# Mutating a minibinder against an IS200/IS605 family transposase

The binder covered the face and exposed edge of a β-sheet on the target, an IS200/IS605 family transposase, and reached the helices on either side. The surface mixed aromatic and aliphatic side chains with charged residues around its rim. All structures and binding changes described here were computed rather than measured.

Target sequence: MGDNPQTWTRLRSTRHVKYWCAYHFVWVPKYRRDVLINGVREYAREVLSQILKELGCEPLALEVMPDHVHVFTICPPRHSPSYVARYLKGKSARKILQKFPELRARVKSGKLWSRSYFVATVGNVTADVVRKYVEEQWKHEED

Starting binder, 64 residues: MSQLEKLKLPGPEYLPRAVELAKKYPDGSAEDQEKARKAAEKLAKEMQAKGVPDVTVEFGVLDQ

A model of the two together, with the target as the first chain:
Amino acid sequence: MGDNPQTWTRLRSTRHVKYWCAYHFVWVPKYRRDVLINGVREYAREVLSQILKELGCEPLALEVMPDHVHVFTICPPRHSPSYVARYLKGKSARKILQKFPELRARVKSGKLWSRSYFVATVGNVTADVVRKYVEEQWKHEED
Amino acid sequence: MSQLEKLKLPGPEYLPRAVELAKKYPDGSAEDQEKARKAAEKLAKEMQAKGVPDVTVEFGVLDQ
């Protein structure tokens, strides 16, 4: 995993096309209490990374804050941002609530996440700055 | 956020604003969703005008 932007920001290739489809997602828990803490936070980070890899995406940065989530990822061009968001949020909510059933009392509707999300599509020229921003969210919290 | 501001990088000023918008409009009414879409559109245009190419910002709502 090099930090050299020239290595990881290069266009990706299939046998037919070169592409760069990078998305920075932001979303929040439905009730926006600090539910994403301790073991829940650690598991959410793992699960989101795993789900992204199942989709054929390349996670560039994942940071789970107590009250919101950042996902920065490269995806194949066949996956729209809304498709990725639906798959990530749906599957992660099911897995997290299975692992931590005590959270169900705090999410009355059985829904971990709010319905909305923001997404930025990020060009490969700008991607290094976005990656550093997402990574620094966690470092600021630790300090 | 503060480290990015210290570096004075032109790129990702939209990112903290996108976080604030995500917190403001999580499951709002149709009117709040429209406000969120307009705010995201305006943010993207502002960043493009400041010379940040290759960035779009969108607000989405997933149906269940």

In the starting model, the binder's second helix lay across target V26, H68 and F118, and its single strand paired with the target strand running from Y117 to T121. Each variant was made from the best design so far and compared with it.

## K8F

The main point about K8F is that it was predicted to strengthen the interaction with the target. In the binder's first helix, lysine had made no lasting contact, and phenylalanine only grazed target H24 and V122. The binder shifted, however: its Y14 settled against target H24, its L15 moved to target H70, and its L15 and P16 left target Y133. The benefit may have come from this reseating as much as from the ring itself. K8F was carried forward.

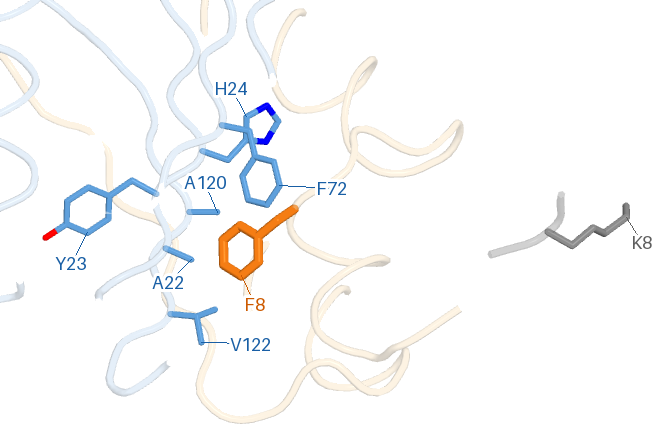
K8F near target H24, F72 and V122, with the old binder laid onto the new pose, the old side chain gray, the new one orange and target residues blue. Only one of the repeated predictions is pictured each time, with dashes for its possible hydrogen bonds; the text counts only contacts that most of the models share.

## K23L

Against the best design so far, K23L gave weaker predicted binding. Lysine, in the second helix, had formed a salt bridge with target D67 and a backbone hydrogen bond to target R32. Leucine lost both and rested against target V28. A nonpolar contact was apparently poor compensation at this charged rim, and K23 was retained.

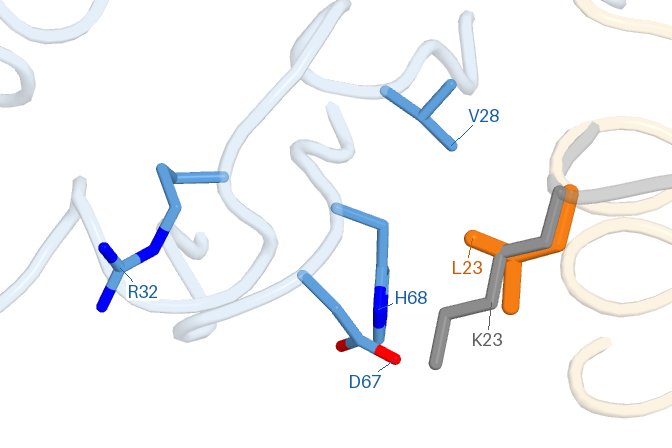
K23L with target V28, R32, D67 and H68.

## F8K, E58T and L62V

Following F8K, E58T and L62V, the target was predicted to be bound less well. T58 kept the strand's backbone hydrogen bond to target V119. Just past the strand, V62 still touched target A85, R86 and Y117 but no longer reached K89. Restoring lysine at position 8 accompanied a return of binder L15 and P16 to target Y133. That reversal could explain the decline, although the other mutations were not isolated. The variant was dropped.

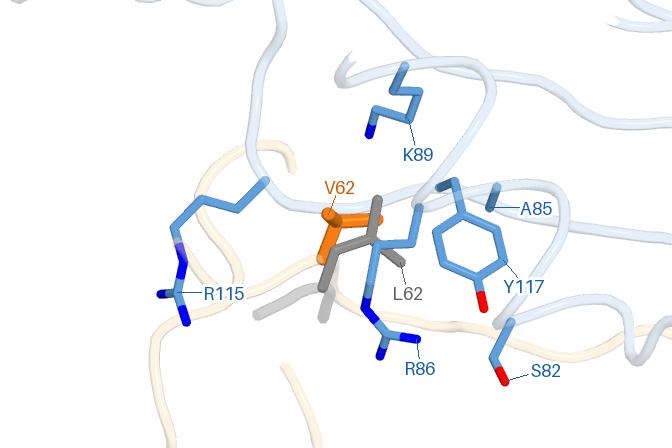
L62V with target A85, R86, K89 and Y117.

## L21S, V55F and F59L

With L21S, V55F and F59L, the modelled binder held the target less firmly. In the loop before the strand, F55 added target A120 to valine's contact with V122. Target F118, however, lost cover: the small, polar S21 hardly reached it, and binder A40 left it as the pose shifted. L59 still touched F118 while trading target S116 for Y117. Thinner packing around that ring was a plausible cause, and none of these mutations was kept.

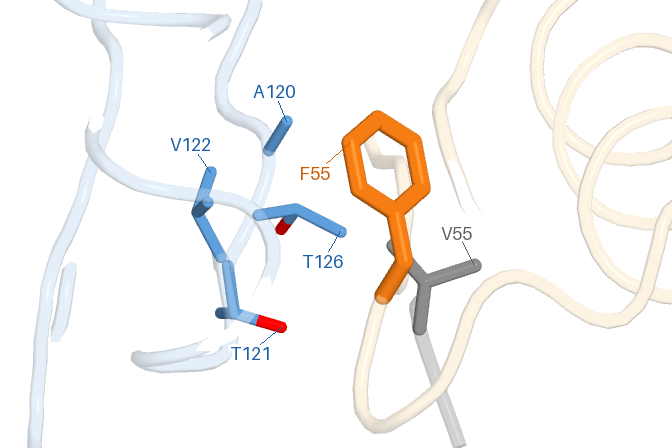
V55F near target A120, T121 and V122, with the old binder laid onto the new pose.

## F8K, V61I and L62D

F8K, V61I and L62D together were predicted to reduce affinity sharply. I61 added target S116 to valine's contact with R115. D62 formed a salt bridge with target K89 but gave up leucine's packing against A85 and Y117, suggesting that a carboxylate suited this partly nonpolar site poorly. The contacts of binder Y14 and L15 gained with F8 also disappeared, so aspartate could not be blamed alone. The variant was discarded.

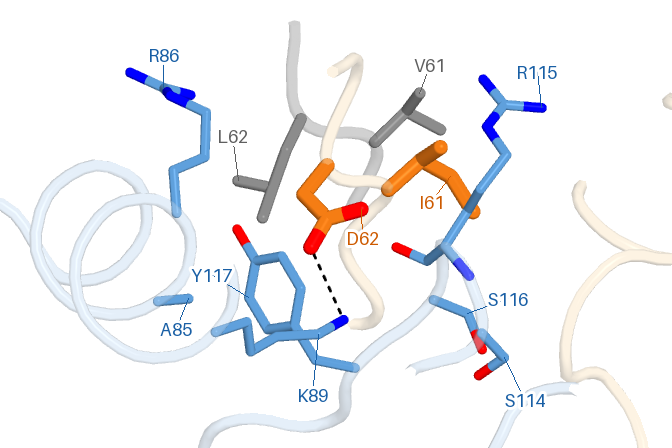
L62D and V61I with target A85, K89, R115, S116 and Y117.

## E58I and D63L

Once E58I and D63L were made, the binder was expected to grip the target more loosely. I58 preserved the backbone bond to target V119 and added packing against it. Near the binder's C-terminus, D63 had lain at the fringe of target R86 and R115, whereas leucine only brushed R115. Removing two negative charges near a basic patch may have hurt, but the contacts offered no clear explanation. Both acidic residues stayed.

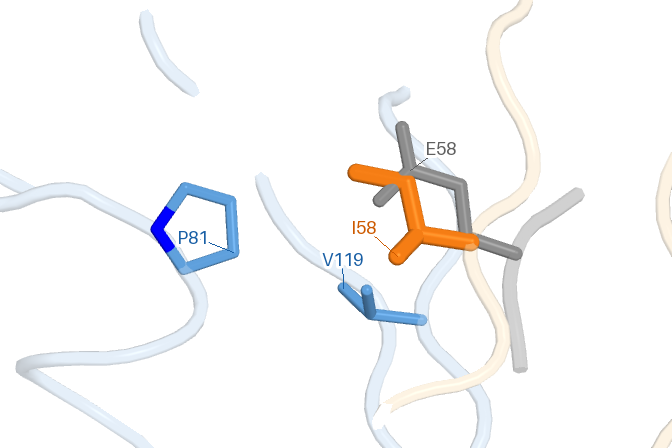
E58I with target P81 and V119.

## E5I, F8Y and G60F

What matters about E5I, F8Y and G60F is that they greatly weakened the predicted interaction. The complex could not be modelled reliably, so the new contacts were unknown. Binder E5 and F8 had touched the target only lightly, while G60 had paired through its backbone with target Y117. A bulky ring in place of that glycine might have obstructed strand pairing, though this remained conjecture. The variant was set aside.

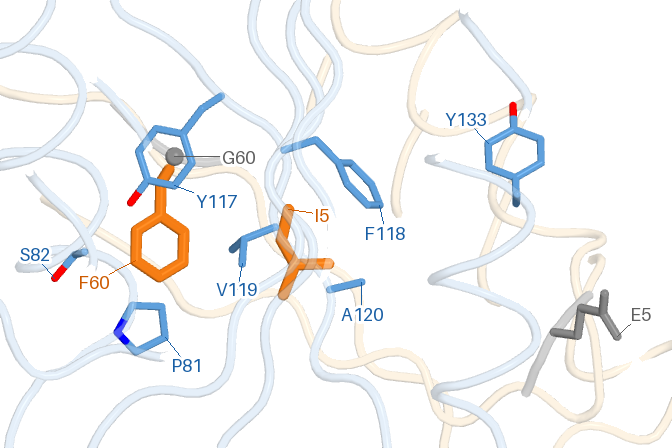
G60F and E5I with target Y117, F118, V119 and Y133.

## L7F and L62T

Relative to the best design so far, L7F with L62T gave much stronger predicted binding. In the first helix, leucine had just skimmed target H24, whereas F7 packed against target V129. T62 retained leucine's contacts with target A85, R86, K89 and Y117 and its backbone pairing with R115, and added hydrogen bonds to K89 and the R115 backbone.

Threonine offers both a methyl group and a hydroxyl, so it could combine packing with polar bonding, which neither valine nor aspartate had done as fully. The gain could not be divided between the two mutations, and both were carried forward.

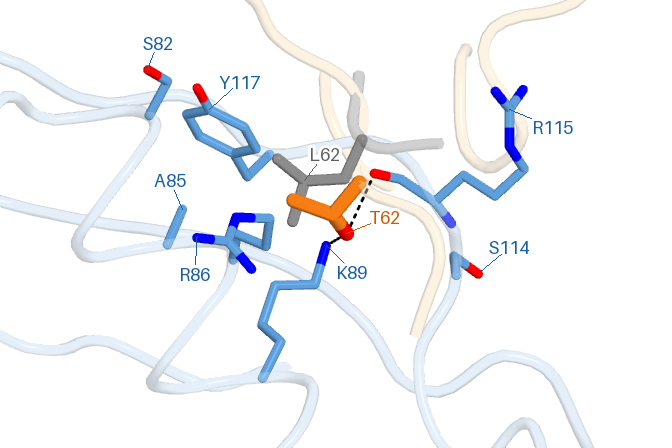
L62T with target A85, R86, K89, R115 and Y117.

## G11A, P26A and V55A

After G11A, P26A and V55A, the target was predicted to be bound better. Loop position 11 had no persistent contact before or after, and A55 touched the target as lightly as valine had. At position 26 in the second helix, alanine lost proline's backbone hydrogen bonds to target R115 and S116.

These local changes did not explain the improvement. The pose also shifted, bringing binder L4 onto target A61 and H70 and binder F7 onto target F72, so the first helix may have found a better seat. All three mutations were adopted.

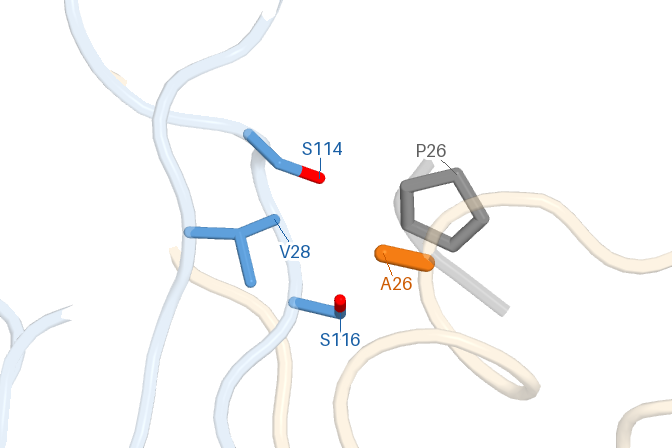
P26A with target V28, S114 and S116.

## P12M

With P12M, the binder was predicted to hold the target less firmly. Proline, in the loop between the first two helices, had made no stable contact, and methionine merely grazed target Y133. Since proline restricts the backbone, its value may have lain in shaping the loop. P12 was retained.

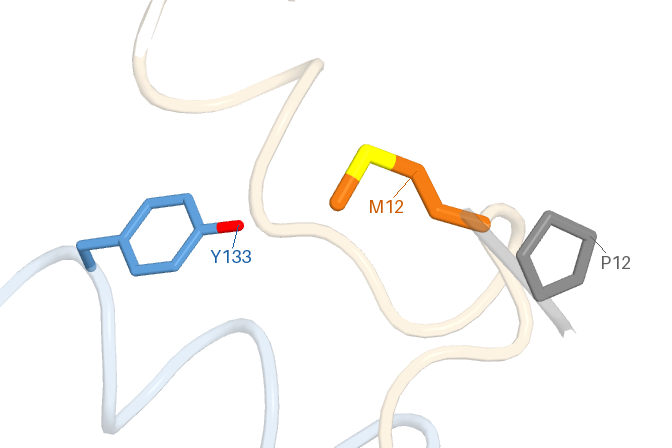
P12M with target Y133.

## Q3L and D54G

Q3L and D54G, compared with the best design so far, were predicted to roughly preserve affinity. Near the start of the first helix, L3 exchanged glutamine's glancing contacts for packing against target V134. G54, like aspartate, stayed at the margin of target T121 and G123. Binder K6 gained a salt bridge with target E141, while binder L4 left target A61. These peripheral changes brought no clear net benefit and were not kept.

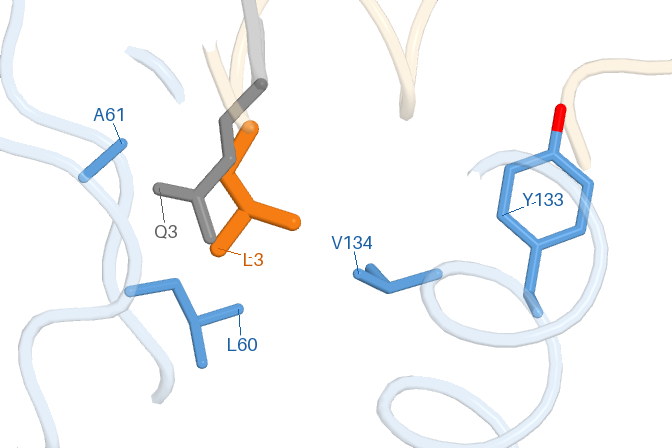
Q3L with target L60, A61, Y133 and V134.

## A18S

Once A18S was made, the binder was expected to grip the target about as tightly as before. Both residues packed against target F118 from the second helix, and binder L21 also met that ring in the variant. Serine was probably small enough to fit alanine's place, but its hydroxyl gained no bond to the target. A18 stayed.

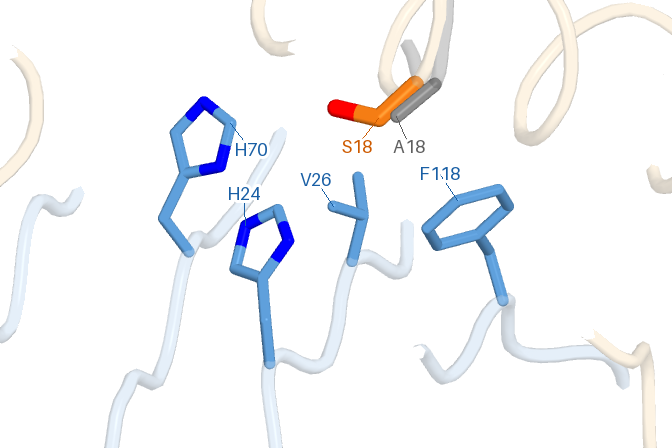
A18S with target H24, V26, H70 and F118.

## Q3L, L4F and Y25R

The key result for Q3L, L4F and Y25R was a much weaker predicted interaction. L3 packed against target L60, F72, Y133 and Q137. F4, however, kept only target A61 and F72, losing leucine's contacts with E63 and H70. In the second helix, R25 scarcely reached target S116, against which tyrosine had packed. Because Q3L had been tolerated alongside D54G, the other two mutations were the likelier causes. The variant was rejected.

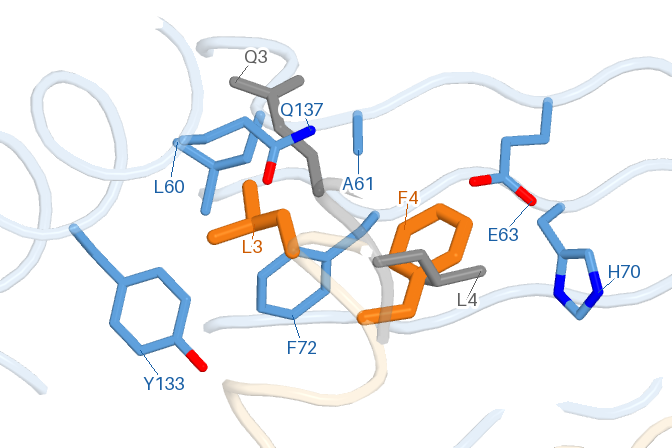
L4F and Q3L with target A61, E63, H70, F72 and Y133.

## V61E

Set against the best design so far, V61E was about equivalent in predicted binding. At the end of the strand, valine had packed against target R115, and glutamate formed a salt bridge with it instead. Arginine has both a hydrocarbon stem and a charged tip, which may explain why either partner served. V61 was retained.

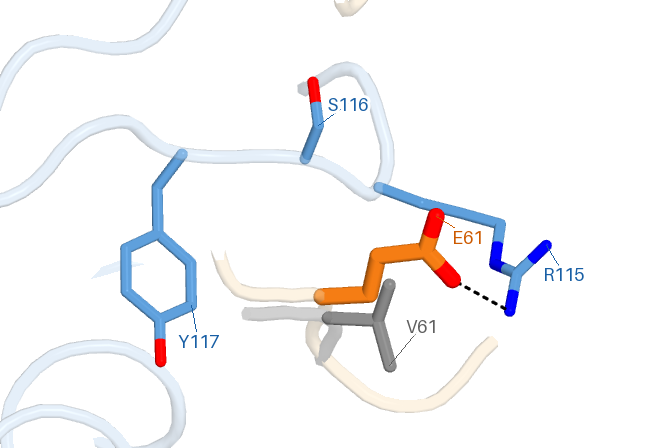
V61E with target R115, S116 and Y117.

## P12M, A18S and D54G

Following P12M, A18S and D54G, the target was predicted to be bound less well. M12 now packed against target F72, S18 stayed on F118, and G54 remained marginal. In the shifted pose, binder L4 left target A61 and H70 for L60 and Y133, and binder F8 left target H24. Methionine's new contact may have come at the expense of the first helix's placement. The variant was dropped.

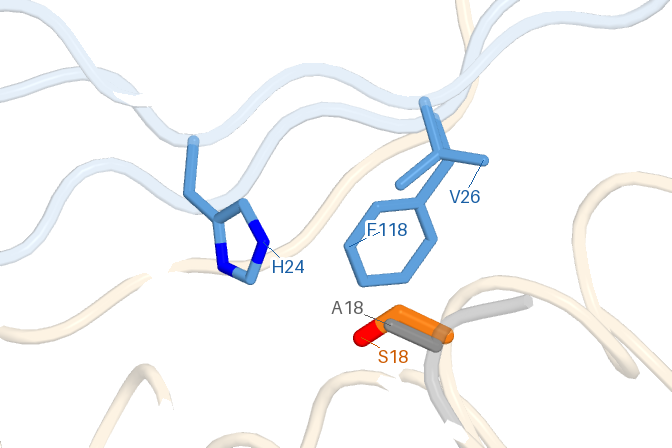
A18S with target H24, V26 and F118.

## P12M and D54G

With P12M and D54G, the modelled binder held the target less firmly. M12 again reached target F72 and G54 only brushed target T121, while binder F8 and Y14 both lost contact with target H24. The decline therefore did not require A18S. Every variant containing M12 had fared worse, whether or not it reached F72, consistent with a structural role for proline. Neither mutation was kept.

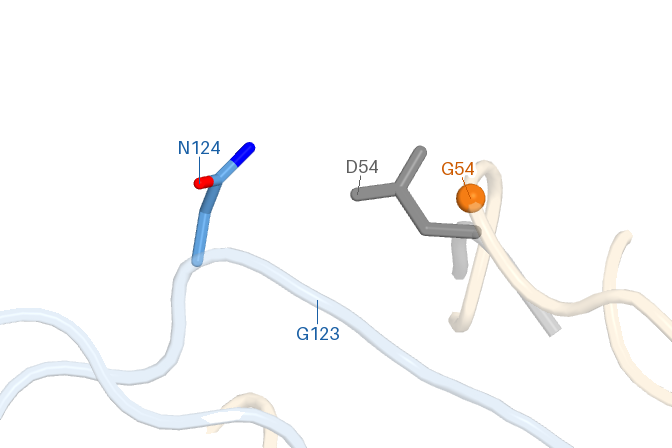
D54G with target G123 and N124.

## The resulting design

The best design overall carried L7F, K8F, G11A, P26A, V55A and L62T. It was predicted to bind far better than the starting design, and its interface was modelled with confidence.

Final sequence: MSQLEKFFLPAPEYLPRAVELAKKYADGSAEDQEKARKAAEKLAKEMQAKGVPDATVEFGVTDQ

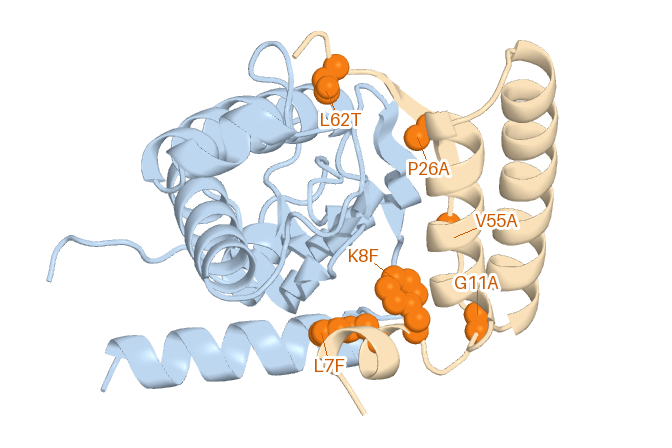
The whole final complex, with the target pale blue, the binder pale orange and side chains that differ from the start shown as orange spheres.

## What this target wants from a binder

The predictions favored a hydrophobic face on the binder's first helix: L4 against target A61, H70 and F72, F7 against F72, V129 and V130, and F8 against H24, F72 and V122. They also favored keeping target F118 covered, as binder Y14, A18, V57 and F59 did, with Y14 additionally hydrogen bonding to target H24.

Along the sheet edge, the favored design paired the backbones of binder T56, E58 and G60 with target T121, V119 and Y117. At the rim, it placed a positive charge at binder position 23 for target D67, and acidic residues at 27 and 63 for target R32 and R115. Threonine at 62 supplied both packing and hydrogen bonds beside target K89. Binder position 18 tolerated alanine or serine, and position 61 valine or glutamate.

The predictions argued most directly against replacing binder K23 with leucine or P12 with methionine. On less certain evidence from combined mutations, they also disfavored lysine at 8, bulky rings at 4 or 60, arginine at 25, aspartate at 62, removal of the acids at 58 and 63, and reduced packing around target F118.